Engineer: The target is a hemerythrin-like domain-containing protein from leotiomyceta: MAQKNGSTPALNENGTKEQKLPPLSLKDFGAYNRLAAQMDQFHNHFRLAWNDLQNACAANWKRPNGQKPKQLINTGLRFCSQLDFHHKVEEEHVFPVLARKMPEFRQKQTLLSQHKKIHRGLAELEEYLEKCRSGEEDLELAEMKRLMDAFGEVLWAHLDEEVRTLQAENMRKYWTLEEMRSLPM

The starting design is a 65-residue minibinder: SLTPKEQARIFAEFNKGFTEEFIPEGEELLAQLPGSETALRAEVKRSIKEFKKYLAWYKNFLKNL

In silico complex, binder last:
């Protein structure tokens, strides 16, 4: 392959193989990489927001760092809402179109499995922060960090895996340039 | 059930909306970061610049759809 199974033997063959595709021009690379570039930009927002929250959870609130508990709670709730909505838009409007030709975006595959784990982590974090906002619980930075840590590894892996799946070299296996223009991004 | 054009409009509207939220959030973060966080400040500035470029693209796309 290469390999999901195999390969080269040039022509890899198994009398056949996955053909080596010619190098893309810069223009064609840009067209095939369009979805990865846009998705990575949105994912960078979530990486920055995650790191901001993690830094706040590591801070000693007795230090003169300036962040107030109410501000942190609201920032965390905004993160949960935005990331959950981002994933819902993908599940409703993006992944089903891609899944017509790309197995990676179908049910029970890595990307949607990651979405499920992230959704559960966001739900637990959101529930905790809502209780803090209502006054039912006091904000404990260690508890907020624990809840984030419960799904952080999966989140970061997912942010990379989705972009990797959308990269030009993978997209060109499934779509023509004309088809790329009609994809929902 | 949606035509390709209708689906493209819906997606562009969502991405435009996300971008419109993310730009001021990035600017808020930048305003909070100490001047000594030069690498992080540069990364946030780059993110804001890229989102402004995408926002312009979504606006033009929707105008011409």
């Amino acid at each position: 392959m290469a390999q999901k199974n195999g390969s080269t033997p040039a022509l890899n063959e198994n009398g056949t193989k996955e053909q080596k595709l010619p190098p893309l021009s810069l223009k064609d690379f840009g067209a095939y990489n369009r979805l990865a570039a846009q998705m990575d930009q949105f994912h960078n927002h979530f990486r920055l927001a995650w790191n901001d929250l993690q830094n706040a959870c590591a801070a000693n609130w007795k230090r003169p760092n300036g962040q107030k508990p109410k501000q942190l709670i609201n920032t965390g709730l905004r993160f949960c809402s935005q990331l959950d909505f981002h994933h819902k838009v993908e599940e409703e409007h993006v992944f089903p179109v891609l899944a017509r030709k790309m197995p990676e975006f179908r049910q029970k595959q890595t990307l949607l499995s990651q979405h499920k784990k992230i959704h559960r982590g966001l739900a637990e974090l959101e529930e905790y922060l809502e209780k803090c906002r209502s006054g039912e619980e006091d904000l404990e930075l260690a508890e907020m960090k624990r809840l984030m840590d419960a799904f952080g590894e999966v989140l970061w892996a997912h942010l990379d895996e989705e972009v990797r799946t959308l990269q030009a070299e993978n997209m060109r296996k499934y779509w023509t340039l004309e088809e790329m223009r009609s994809l929902p991004m | 059930s949606l035509t390709p054009k209708e689906q493209a409009r819906i997606f562009a509207e969502f991405n435009k909306g996300f971008t419109e939220e993310f730009i001021p959030e990035g600017e808020e973060l930048l305003a909070q970061l100490p001047g000594s966080e030069t690498a992080l400040r540069a990364e946030v500035k780059r993110s804001i610049k890229e989102f402004k470029k995408y926002l312009a693209w979504y606006k033009n796309f929707l105008k011409n759809l």

How does it sit on the target?

Analyst: Every structure and effect here is a computed prediction, with no experimental confirmation. The binder lays two helices across a mostly helical site. On the first, F11, F14, F18 and F22 cover a largely hydrophobic surface that includes target F42, F46, F85, V89 and V94. Further along, binder E25 and E28 form salt bridges with target R78. The second helix rests against target Q38, Q41 and L48.

Engineer: Say we engineer L40Y into the binder's second helix, where the leucine only grazes target L48. Is the prediction a gain, a loss or no real change in binding?

Analyst: A predicted gain, and this candidate becomes the reference. The tyrosine lies against target L48 and N51, and hydrogen-bonds to the L48 backbone and to D52. Its longer reach and hydroxyl may help, though this comparison alone cannot show that those contacts cause the gain.

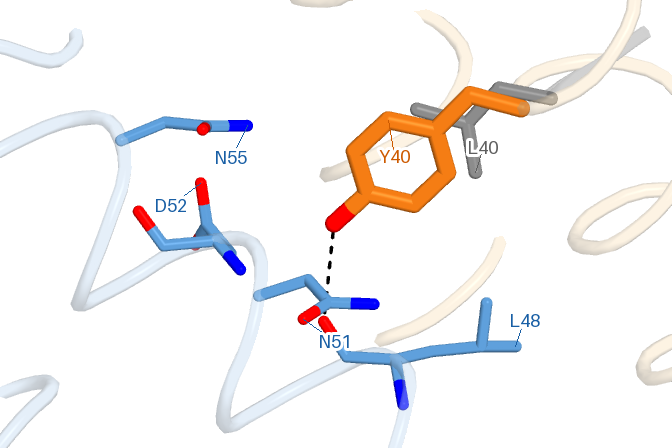
L40Y beside target L48, N51, D52 and N55, with the old side chain gray, the new one orange and target residues blue. These views use one predicted model apiece and draw its polar contacts as dashes; the text goes by what most predictions agree on, which may be fewer bonds.

Engineer: P34, in the binder's loop, rests on target W61. Is P34V expected to enhance or reduce affinity?

Analyst: It is expected to reduce it sharply. The candidate has no reliable placement on the target. Proline restricts the backbone, so it may hold the turn between the helices in a shape that valine does not maintain.

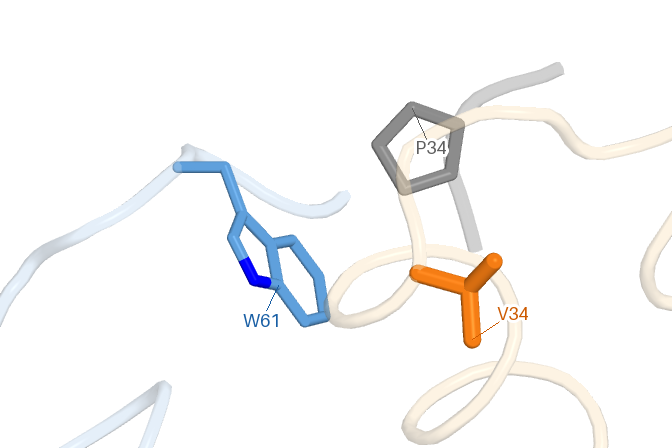
P34V laid onto the reference pose, near target W61.

Engineer: L29, on the binder's first helix, touches target D52. Briefly, how does L29A alter predicted binding?

Analyst: It erodes it severely. Alanine makes no lasting target contact, and binder E25 loses its hydrogen bond to target H45 and its packing against H45 and R78. New contacts elsewhere, including binder Q7 with target H93, do not compensate. The leucine's bulk probably helps seat this end of the helix.

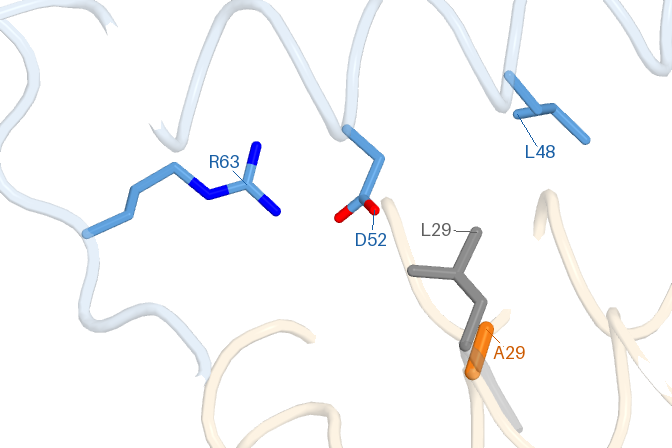
L29A with target L48, D52 and R63.

Engineer: Back at the loop proline that meets target W61, would you label P34F a gain, a loss or neutral?

Analyst: A large predicted loss, with no dependable bound arrangement. An aromatic ring could in principle stack on tryptophan, but both a small and a large hydrophobic replacement fare badly. That points to proline's backbone geometry as the likely requirement.

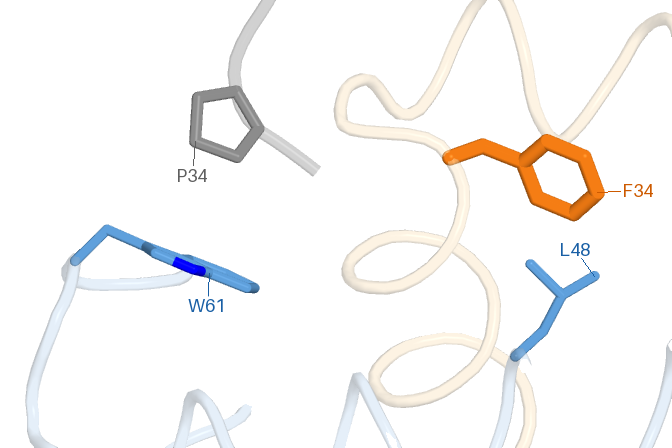
P34F laid onto the reference pose, near target L48 and W61.

Engineer: Binder E25, on the first helix, hydrogen-bonds to target H45 and Q82 and pairs with R78. Does E25K make the binder stick better?

Analyst: No, predicted binding is far worse, and the binder's position becomes uncertain. Lysine would bring a positive charge next to target R78 and cannot accept hydrogen bonds as a carboxylate does, which plausibly dismantles this polar network.

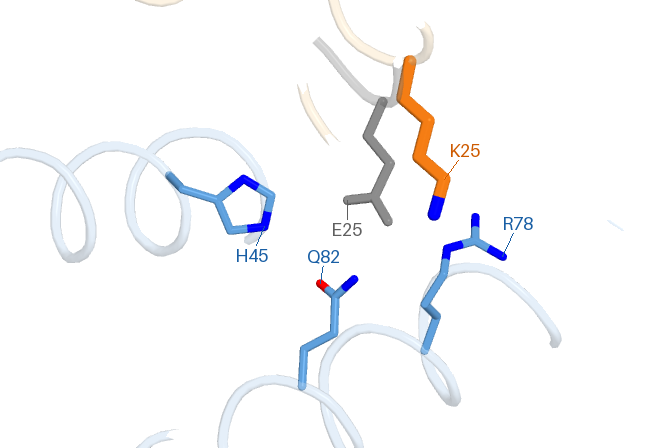
E25K with target H45, R78 and Q82.

Engineer: One turn along, binder E28 only brushes target R78 in the reference. Is the E28W candidate a stronger binder?

Analyst: No, it is predicted to be weaker. The tryptophan reaches target Q71, while binder Q32 loses a hydrogen bond to target R63. The new packing may not repay that loss and the removal of a negative charge near two target arginines.

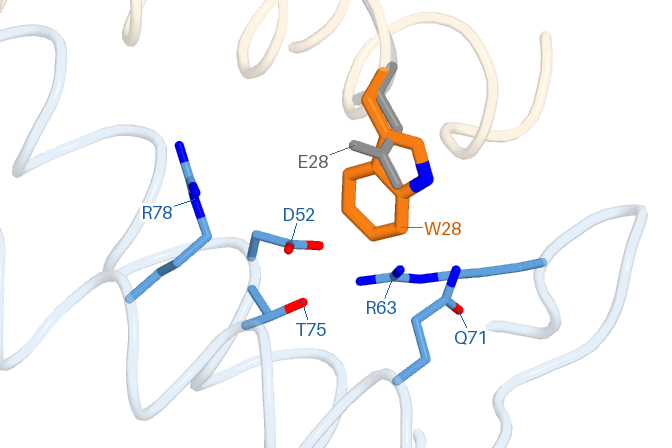
E28W among target D52, R63, Q71, T75 and R78.

Engineer: Suppose we put E50R into the binder's second helix, where the glutamate leans on target Q41. Gain, loss or no real change?

Analyst: A large computed loss. No trustworthy pose emerges, so there are no new contacts to interpret. Charge reversal is a possible cause, but the glutamate has no salt bridge to the target that would make the reason obvious.

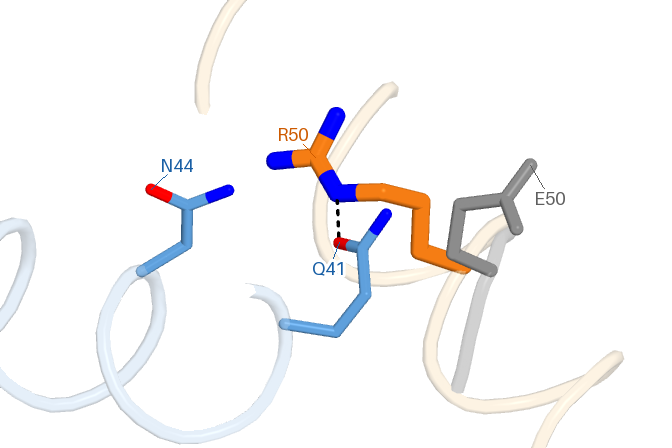
E50R with target Q41 and N44.

Engineer: Y40V removes the binder tyrosine that contacts target L48, N51 and D52. Should we expect higher or lower affinity?

Analyst: Neither. It is expected to bind about as well, and the reference keeps Y40. Valine has no persistent target contact, though binder E43 now meets target L48. The tyrosine's hydrogen bonds therefore seem dispensable, and the contacts do not fully explain why valine matches it while leucine falls short.

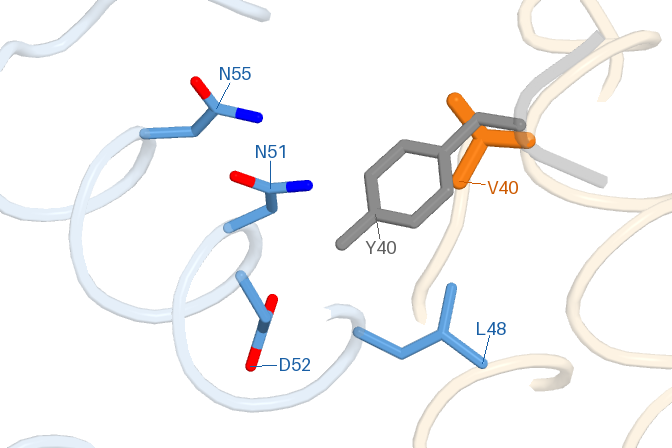
Y40V with target L48, N51, D52 and N55.

Engineer: F18, midway along the binder's first helix, sits against target F85 and H86. What does F18I do?

Analyst: It greatly weakens modelled binding. Isoleucine keeps no stable contact with the target. It is still hydrophobic, so the position probably depends on the reach and flat face of the phenyl ring.

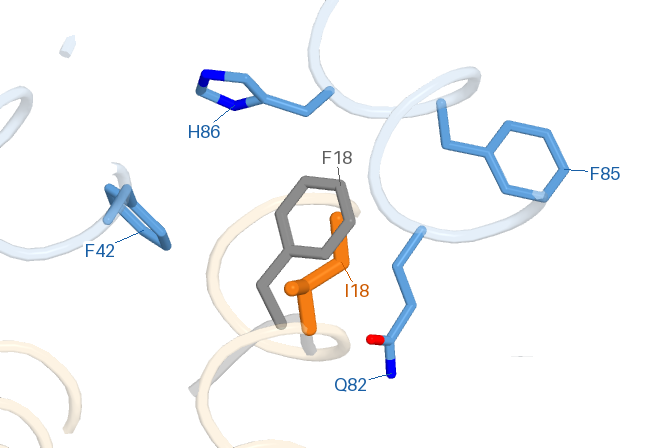
F18I with target F42, Q82, F85 and H86.

Engineer: E25W replaces the binder glutamate that links target H45, R78 and Q82. Which label fits: gain, loss or neutral?

Analyst: Loss, and the predicted drop is large. The binder finds no convincing pose. Tryptophan is uncharged, so repulsion cannot account for both this result and the lysine one. The likelier shared cause is the missing carboxylate.

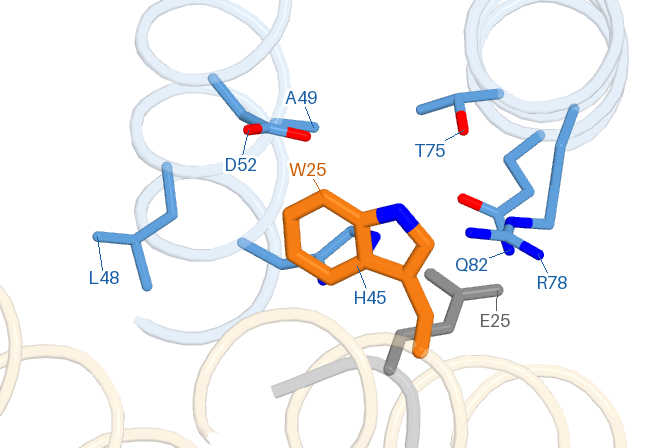
E25W among target residues including H45, D52, R78 and Q82.

Engineer: On the first helix, binder F22 nestles against target F42, H45 and F46. In your view, does F22Q improve the binder's grip?

Analyst: No, it makes predicted binding much worse, leaving no well-defined complex. Glutamine offers a polar amide to a cluster of target rings, and probably cannot replace the nonpolar surface that phenylalanine buries there.

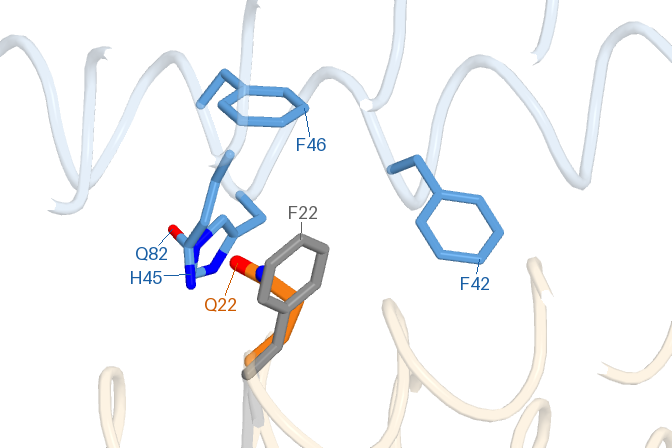
F22Q laid onto the reference pose, with target F42, H45, F46 and Q82.

Engineer: Take binder Y40 again, with its contacts to target L48, N51 and D52. Does Y40K bind more strongly than the reference?

Analyst: No, it is modelled as far weaker. Lysine does not settle against the target, and binder L33 and P34 both lose contact with target W61. Since valine is tolerated, losing the ring is unlikely to be the cause. A positive charge here may disturb how the nearby loop sits.

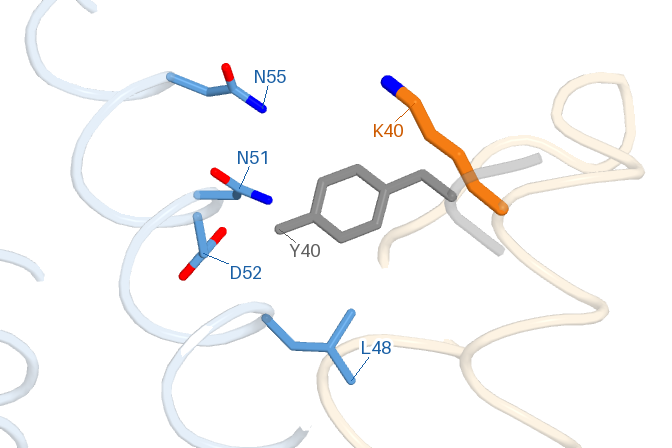
Y40K with target L48, N51, D52 and N55.

Engineer: Say we introduce F22T, replacing the binder ring that meets target F42, H45 and F46. Does binding rise, fall or hold?

Analyst: It is predicted to fall steeply. The binder adopts a different pose, in which threonine has no consistent target partner. A short, polar side chain presumably cannot fill the space among those rings and hold the helix in place.

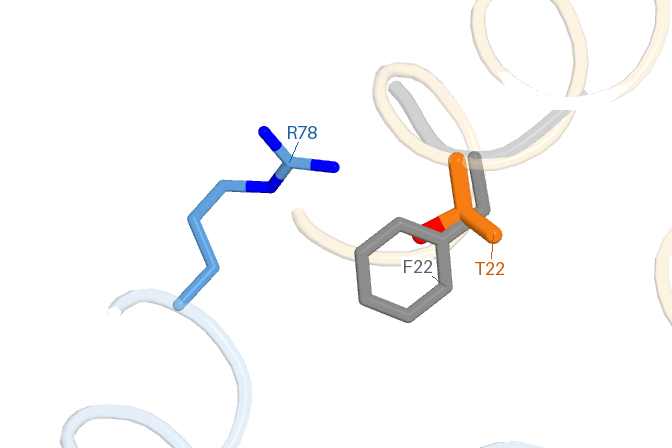
F22T near target R78, with the reference binder laid onto the new pose.

Engineer: Would you expect E50K, at the binder position touching target Q41, to be affinity-enhancing or affinity-reducing?

Analyst: It is expected to be reducing, though less so than arginine. Lysine still lies against target Q41, so the contacts do not explain the drop. With both positive replacements doing worse, charge may matter here, perhaps through interactions within the binder.

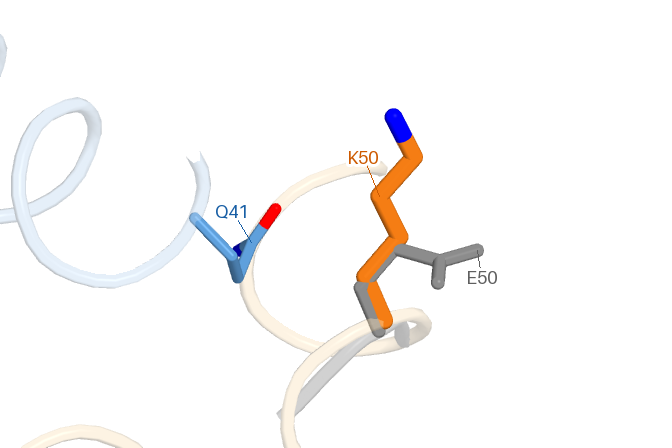
E50K with target Q41.

Engineer: F11, early in the binder's first helix, contacts target V94 and P184 in the reference. Sum up how F11I affects binding.

Analyst: It boosts predicted binding greatly, and the reference now carries L40Y/F11I. Isoleucine keeps those partners and adds target H93 and M185. Nearby, binder Q7, A8 and N15 gain packing against target V97, P184 and M185, respectively, although binder Y58 loses its hydrogen bond to target Q38. The smaller, branched side chain probably lets this end of the helix sit closer.

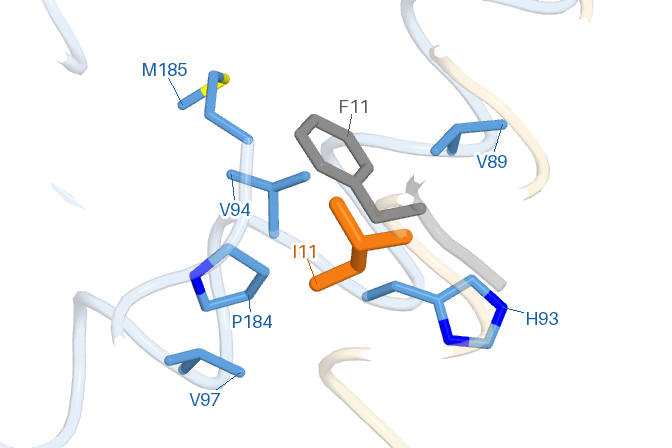
F11I among target V89, H93, V94, V97, P184 and M185.

Engineer: In this reference, binder F22 touches target Q82 as well as F42, H45 and F46. Do you class F22N as gain, loss or neutral?

Analyst: A large loss in the prediction. The pose changes, and asparagine instead lies against target R78 and hydrogen-bonds to it. As with glutamine and threonine, a polar side chain seems unable to anchor the binder in the aromatic cluster.

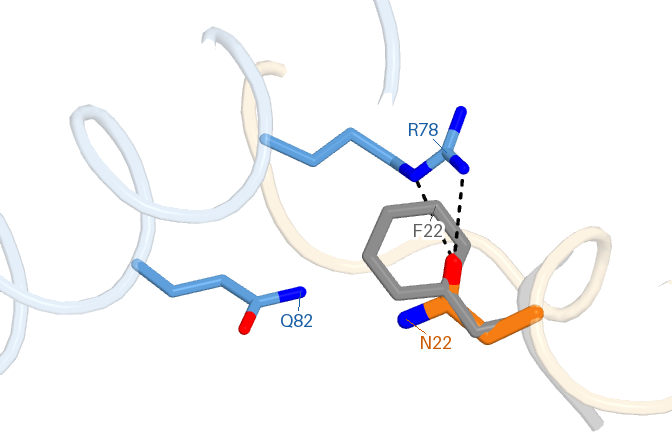
F22N near target R78 and Q82, with the reference binder laid onto the new pose.

Engineer: F61, near the end of the binder's second helix, rests on target P184. Does F61I help the binder hold on?

Analyst: No, predicted binding stays roughly where it is, and the reference keeps F61. Isoleucine only skims target M185. Binder A8 and N15 lose their contacts with target P184 and M185, while binder F18 gains target V89 and binder Y58 regains its hydrogen bond to target Q38. These shifts may offset one another.

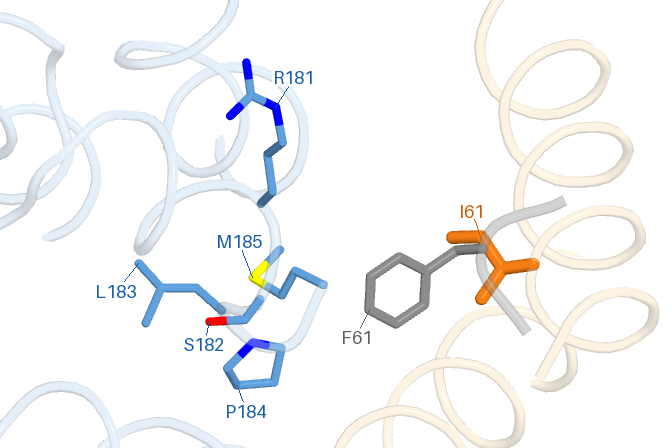
F61I with target R181, S182, L183, P184 and M185.

Engineer: Which design comes out best overall?

Analyst: The L40Y/F11I candidate, which has a confidently modelled interface and is predicted to bind far better than the start: SLTPKEQARIIAEFNKGFTEEFIPEGEELLAQLPGSETAYRAEVKRSIKEFKKYLAWYKNFLKNL

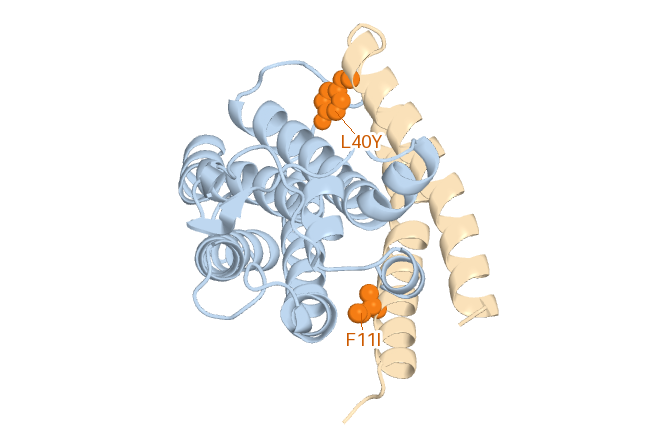
The final complex, with the target pale blue, the binder pale orange and the L40Y/F11I side chains as orange spheres.

Engineer: What does this target want from a binder?

Analyst: The predictions favor a first helix whose side chains match each patch in shape and chemistry. That means compact isoleucine at binder position 11, against target V94 and P184, and phenylalanines at 18 and 22, against the target's aromatic surface. They also favor glutamate at 25, facing target H45, R78 and Q82, with leucine's bulk at 29 and proline in the loop at 34.

On the binder's second helix, they favor tyrosine or valine at 40 and glutamate at 50, while 61 accepts phenylalanine or isoleucine. They argue against positive charge at 25, 40 or 50, polar replacements at 22, shorter side chains at 18 or 29, tryptophan at 25 or 28, and trading the loop proline for valine or phenylalanine.